User: What chemical problem does this site pose? The target is a response regulatory domain-containing protein from Pseudomonadota, and the binder is a nanobody.

Target sequence: MRILLVDDDPFMLSMLADMLEDLGQLNVRSESDARQALLVLPQYRPDLLVCDLSMPEMDGIEFLRKAADSHFGGTVALLSGMDAGIRQAAETLARAHGLTLLGTIAKPATPAALAELLTQAAARRAG

Starting nanobody: DVQLVESGGGLVQPGGSLRLSCAASESISSLTLVAWYRQGPGEQRELVAVIFRSGYTYYADSVKGRFTISRDNAKNMVYLLMSNLRPEDTAVYYCNRNYNAPWGQGTQVTVSS

Advisor: The site mixes greasy helix surfaces with loops bearing acidic side chains and exposed backbone. A binder has to cover the former without burying polar groups that lack partners. All structures and binding changes here are computed, not observed. Nanobody numbering runs sequentially along the chain.

User: Evaluate N98I against the starting design.

Advisor: It is predicted to do far worse. In CDR3, Asn98 touches target Met82 and hydrogen-bonds to the backbone of target Asp83. Isoleucine yields no reliable pose, perhaps because its branched, nonpolar side chain fits poorly against that backbone.

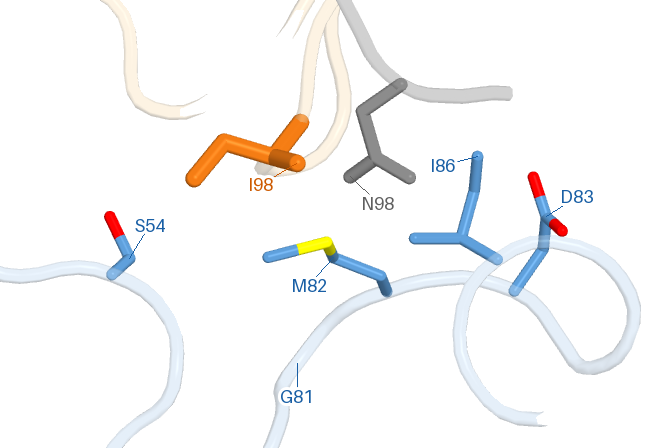
N98I near target Met82 and Asp83, with the old side chain gray, the new one orange and target residues blue. Each close-up shows one of several predicted models, with close polar atoms joined by dashes; some don't hold up in repeat predictions, and the text doesn't count them.

User: Does Y58L gain or lose affinity?

Advisor: It loses a great deal of predicted affinity. Tyr58, in CDR2, lies against target Ala89 and Thr92. With leucine the model cannot place the binder confidently, suggesting that this helix surface needs a broad ring.

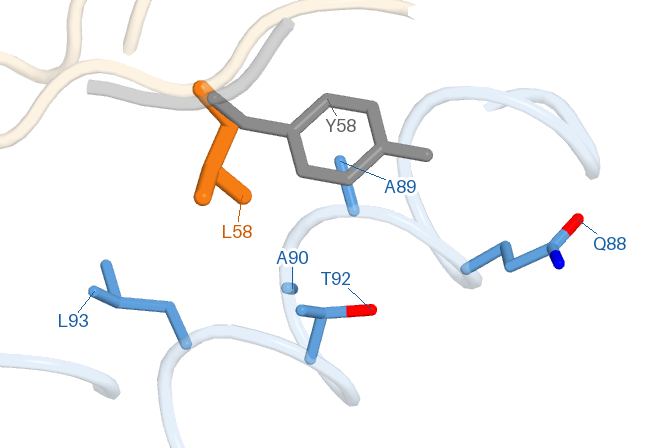
Y58L beside target Ala89, Thr92 and Leu93.

User: Does T32H bind less well than the running best?

Advisor: No, about as well in the model, so the starting design stays. Thr32, in CDR1, touches target Ser54 and Met82. Histidine keeps the first and trades the second for target Met55, while CDR2 loses touch with target Glu62 and some packing against target Arg65. The changes may roughly cancel.

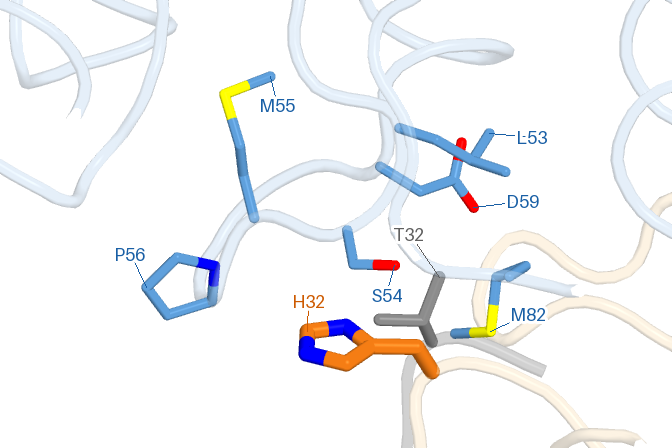
T32H near target Ser54, Met55 and Met82.

User: How does F52I compare?

Advisor: It probably falls far short. Phe52, in CDR2, sits among target Leu53, Ile61, Ala90 and Leu93. Isoleucine gives no dependable complex, so hydrophobicity alone seems insufficient without the ring's reach.

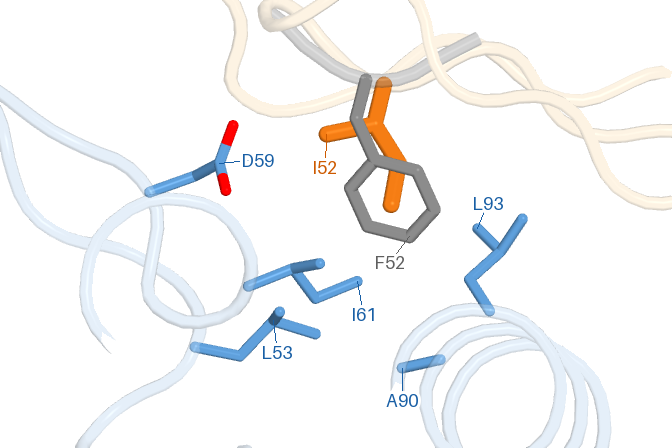
F52I among target Leu53, Ile61, Ala90 and Leu93.

User: Is affinity gained or lost with Y58N?

Advisor: The predicted loss is large, and the pose is uncertain. A small polar amide presumably cannot replace the ring covering target Ala89 and Thr92.

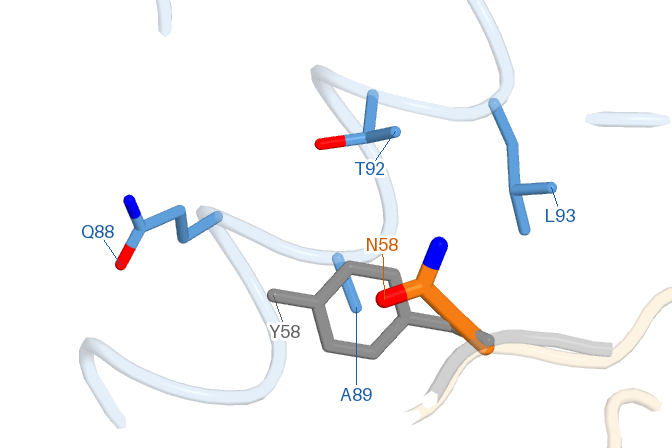
Y58N beside target Ala89 and Thr92.

User: Does S54N weaken binding?

Advisor: Yes, it is predicted to. The binder's Ser54, in CDR2, hydrogen-bonds to target Asp59 through both backbone and side chain. Asparagine loses that bonding, though it still touches target Glu62. Binder Arg53 and Asn98 also lose hydrogen bonds to the target's backbone, suggesting that the larger residue nudges the interface out of place.

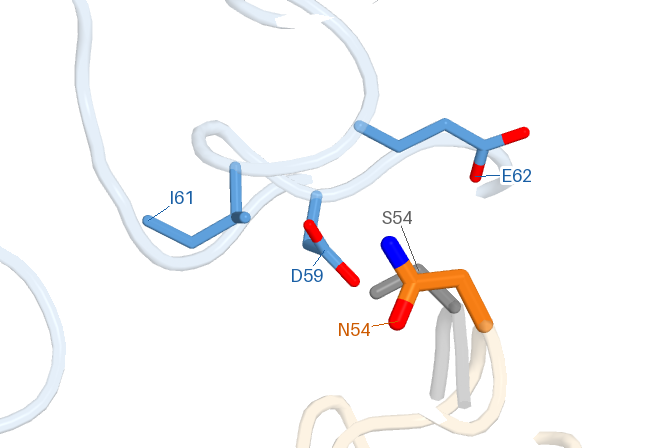
S54N near target Asp59 and Glu62.

User: Evaluate N98G.

Advisor: It probably outperforms the starting design and becomes the running best. Glycine gives up asparagine's contact with target Met82 but bonds to target Asp83 backbone to backbone. Binder Tyr99 shifts from Asp83 to Met82, and framework Tyr37 adds packing against Asp83. Removing the side chain may let the two backbones meet comfortably.

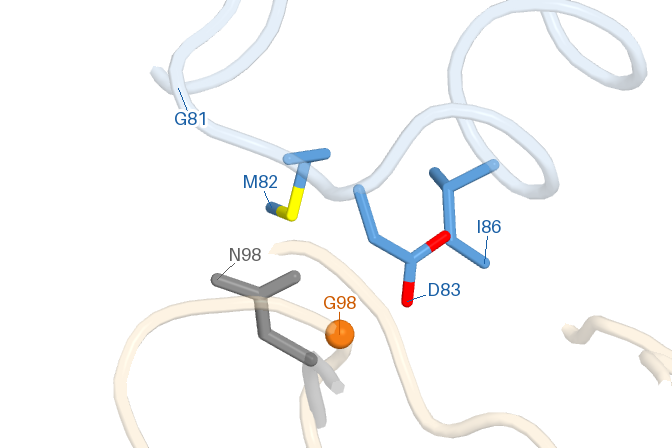
N98G next to target Met82 and Asp83.

User: Does Y56T/G98L gain or lose affinity?

Advisor: It loses heavily in the prediction. Tyr56, in CDR2, contacts target Ile61, Arg65 and His97, whereas threonine reaches only target Leu93. Leu98 touches target Ser54 and Met82 but lacks the backbone bond to Asp83. Either swap could be responsible.

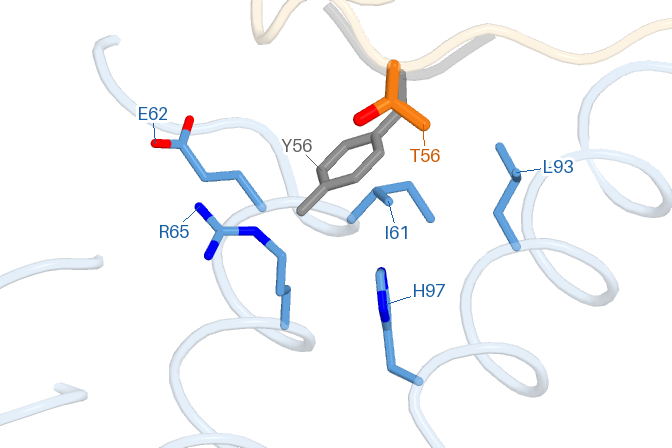
Y56T among target Ile61, Arg65, Leu93 and His97.

User: Does Y58P bind less well?

Advisor: Yes, far less well by prediction, with no trustworthy pose. Proline removes the ring lying on target Ala89 and Thr92 and may also distort the binder's strand.

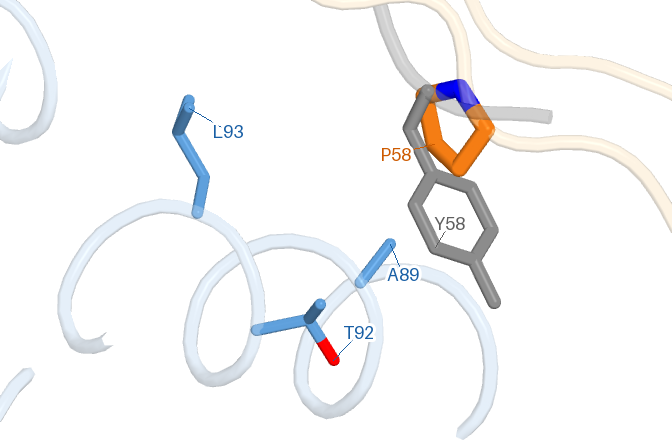
Y58P beside target Ala89, Thr92 and Leu93.

User: How does F52A/R97Q fare?

Advisor: It probably does far worse, and no convincing complex emerges. Alanine would vacate the hydrophobic patch around target Ile61 and Leu93, while Arg97, in CDR3, only grazes target Met82. That makes F52A the likelier cause, though this round cannot separate them.

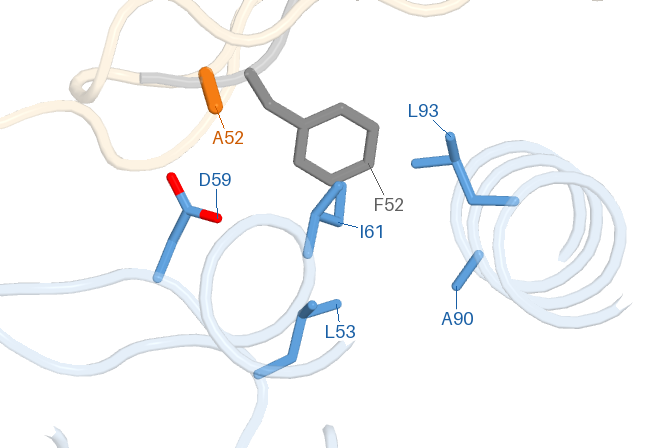
F52A among target Leu53, Ile61, Ala90 and Leu93.

User: Which way does affinity move with T32Y/F52I?

Advisor: Sharply down, according to the model. Tyr32 adds contacts with target Met55 and Pro56 but loses the hydrogen bond that threonine now makes to target Ser54. Ile52 retains only target Ile61, and binder Ser54 loses its backbone bond to target Asp59. Tyrosine's wider reach apparently cannot offset a swap that already fares badly alone.

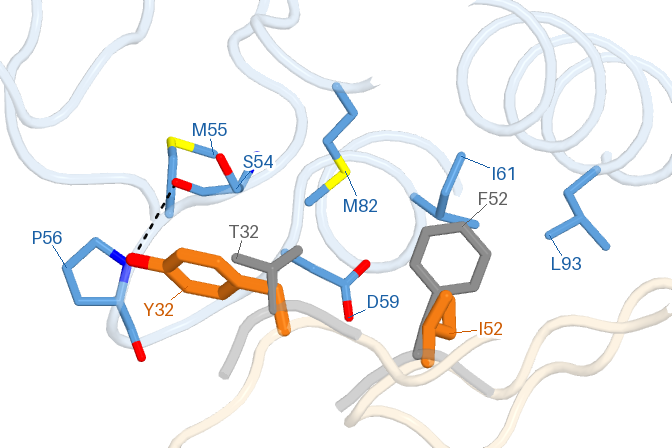
T32Y/F52I with target Ser54, Met55, Pro56 and Ile61.

User: Is Y56K/G98W a weaker binder than the running best?

Advisor: Yes, it is predicted to be far weaker, and it docks differently. Lys56 forms a salt bridge with target Asp18, while Trp98 lies against target Met15, Met19 and the stretch from Pro108 to Pro111. Plausibly the original site accepts neither a positive charge near target Arg65 nor bulk near Asp83, but the effects are entangled.

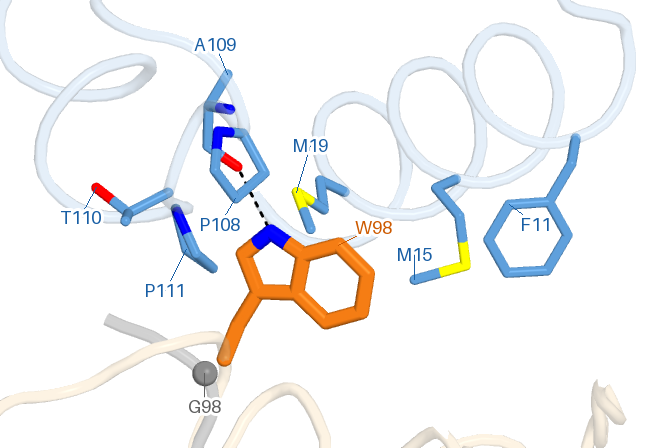
G98W near target Met15, Met19 and Pro108, with the old binder laid onto the new pose.

User: Evaluate F52E/Y58F.

Advisor: It probably underperforms by a wide margin, with no reliable placement. Glutamate would put a charge among hydrophobic residues and near target Asp59. Phenylalanine keeps the ring at 58 and may be harmless, but this pair cannot show that.

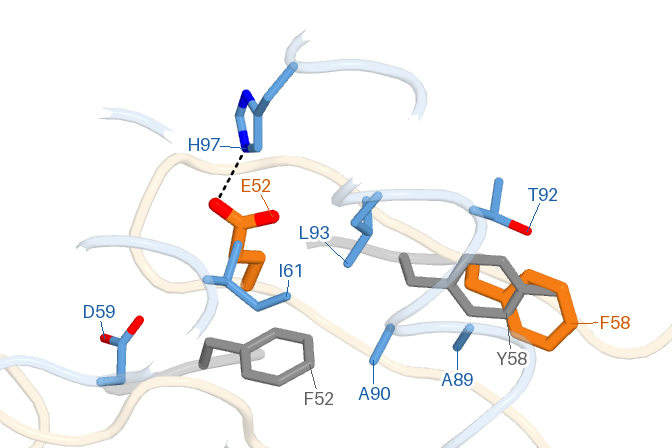
F52E/Y58F with target Asp59, Ile61, Ala89 and Thr92.

User: Does G98A gain or lose affinity?

Advisor: It loses predicted affinity. Alanine touches target Ile86, and binder Tyr99 picks up target Gly81, but the backbone bond to target Asp83 disappears. Even a methyl group seems to hinder that close approach.

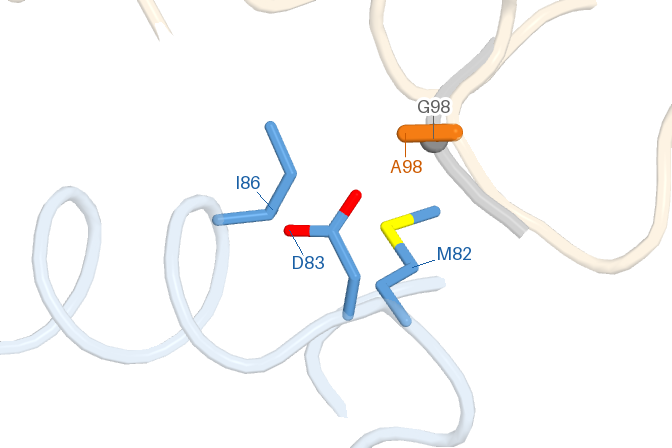
G98A near target Asp83 and Ile86.

User: Does Y56E bind less well?

Advisor: No, it is predicted to bind far better and becomes the running best, keeping Gly98. Tyrosine's packing against target Ile61, Arg65 and His97 gives way to a salt bridge with Arg65 and a hydrogen bond to His97. Binder Tyr99 also gains target Gly81. A carboxylate likely complements this basic corner better than a ring does.

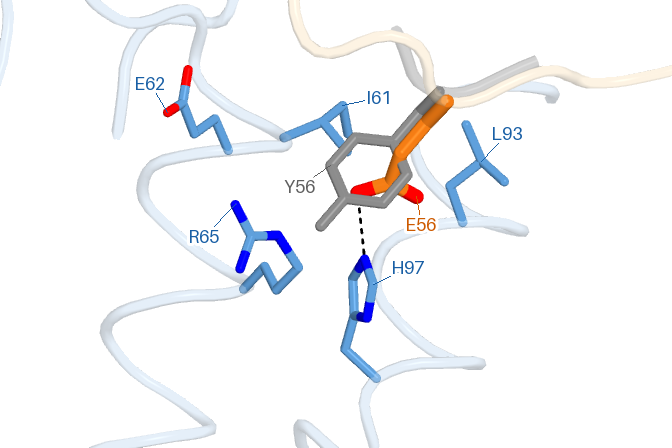
Y56E near target Ile61, Arg65 and His97.

User: How does S54A/Y58W compare?

Advisor: It probably outperforms the running best, and both swaps carry forward. Ala54 keeps the backbone bond to target Asp59 and the contact with target Glu62. Trp58 covers target Ala89, Thr92 and Leu93, as tyrosine does by this stage. Binder Arg53 gains a backbone bond to Asp59, while Glu56 loses its salt bridge. These contacts do not clearly explain the gain, and neither swap can claim it alone.

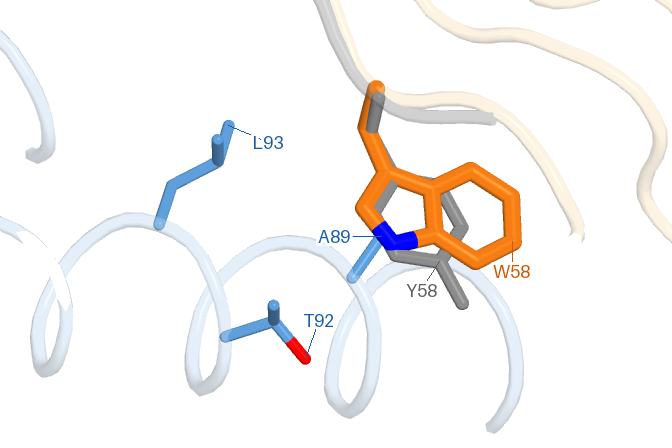
Y58W beside target Ala89, Thr92 and Leu93.

User: Is affinity gained or lost with L33F?

Advisor: The model predicts a large loss. Like Leu33 in CDR1, phenylalanine touches target Met82 and Ile86. However, binder Phe52 and Arg53 lose their contacts with target Asp59, and Glu56 leaves target Ile61. The larger ring may lever CDR2 away.

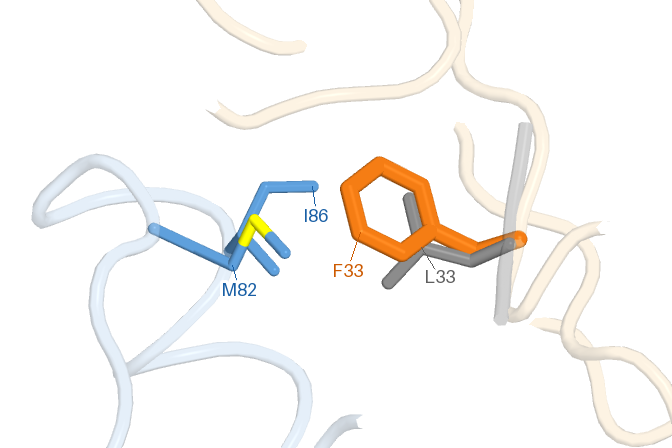
L33F against target Met82 and Ile86.

User: Does E56V weaken binding?

Advisor: Yes, greatly, in the prediction. Glu56 now touches target Ile61 and hydrogen-bonds to target His97, whereas valine reaches only target Leu93. Binder Phe52 loses target Ala90, and binder Arg53 and Ala54 lose their backbone bonds to target Asp59. Glutamate's length and polar tip may help seat the whole loop.

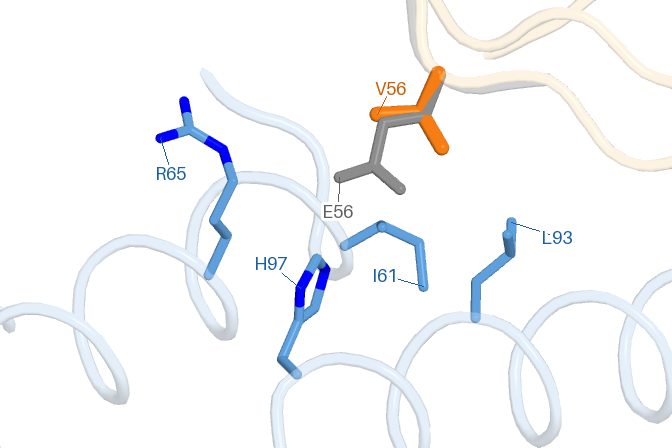
E56V among target Ile61, Arg65, Leu93 and His97.

User: Which design is best overall?

Advisor: S54A/Y56E/Y58W/N98G, which has a confidently modelled interface and is predicted to bind far better than the starting nanobody.

Final sequence: DVQLVESGGGLVQPGGSLRLSCAASESISSLTLVAWYRQGPGEQRELVAVIFRAGETWYADSVKGRFTISRDNAKNMVYLLMSNLRPEDTAVYYCNRGYNAPWGQGTQVTVSS

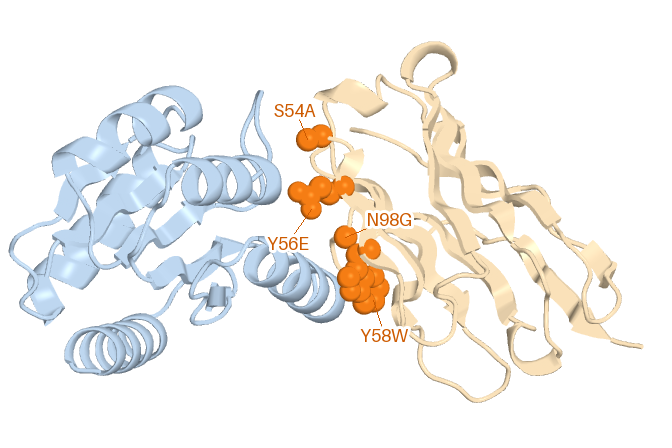
The final complex, with the target pale blue, the binder pale orange and side chains that differ from the start as orange spheres.

User: What does this target want from a binder?

Advisor: The predictions favor a CDR2 with phenylalanine at 52, filling the patch around target Ile61 and Leu93, and a large aromatic at 58, covering target Ala89 and Thr92. They favor glutamate at 56, by target His97 and Arg65, although its salt bridge does not persist. A small residue at 54 suits the backbone bond to target Asp59.

On the other side, they favor glycine at 98, meeting the backbone of target Asp83, and leucine at 33, against target Met82 and Ile86. Framework Tyr37 and Leu47 support that side, though neither is varied. Position 32 tolerates histidine as well as threonine.

The predictions argue against removing the rings at 52 or 58, putting valine at 56, or adding bulk at 33, 54 or 98, where a new contact or a larger side chain tends to come at the cost of hydrogen bonds.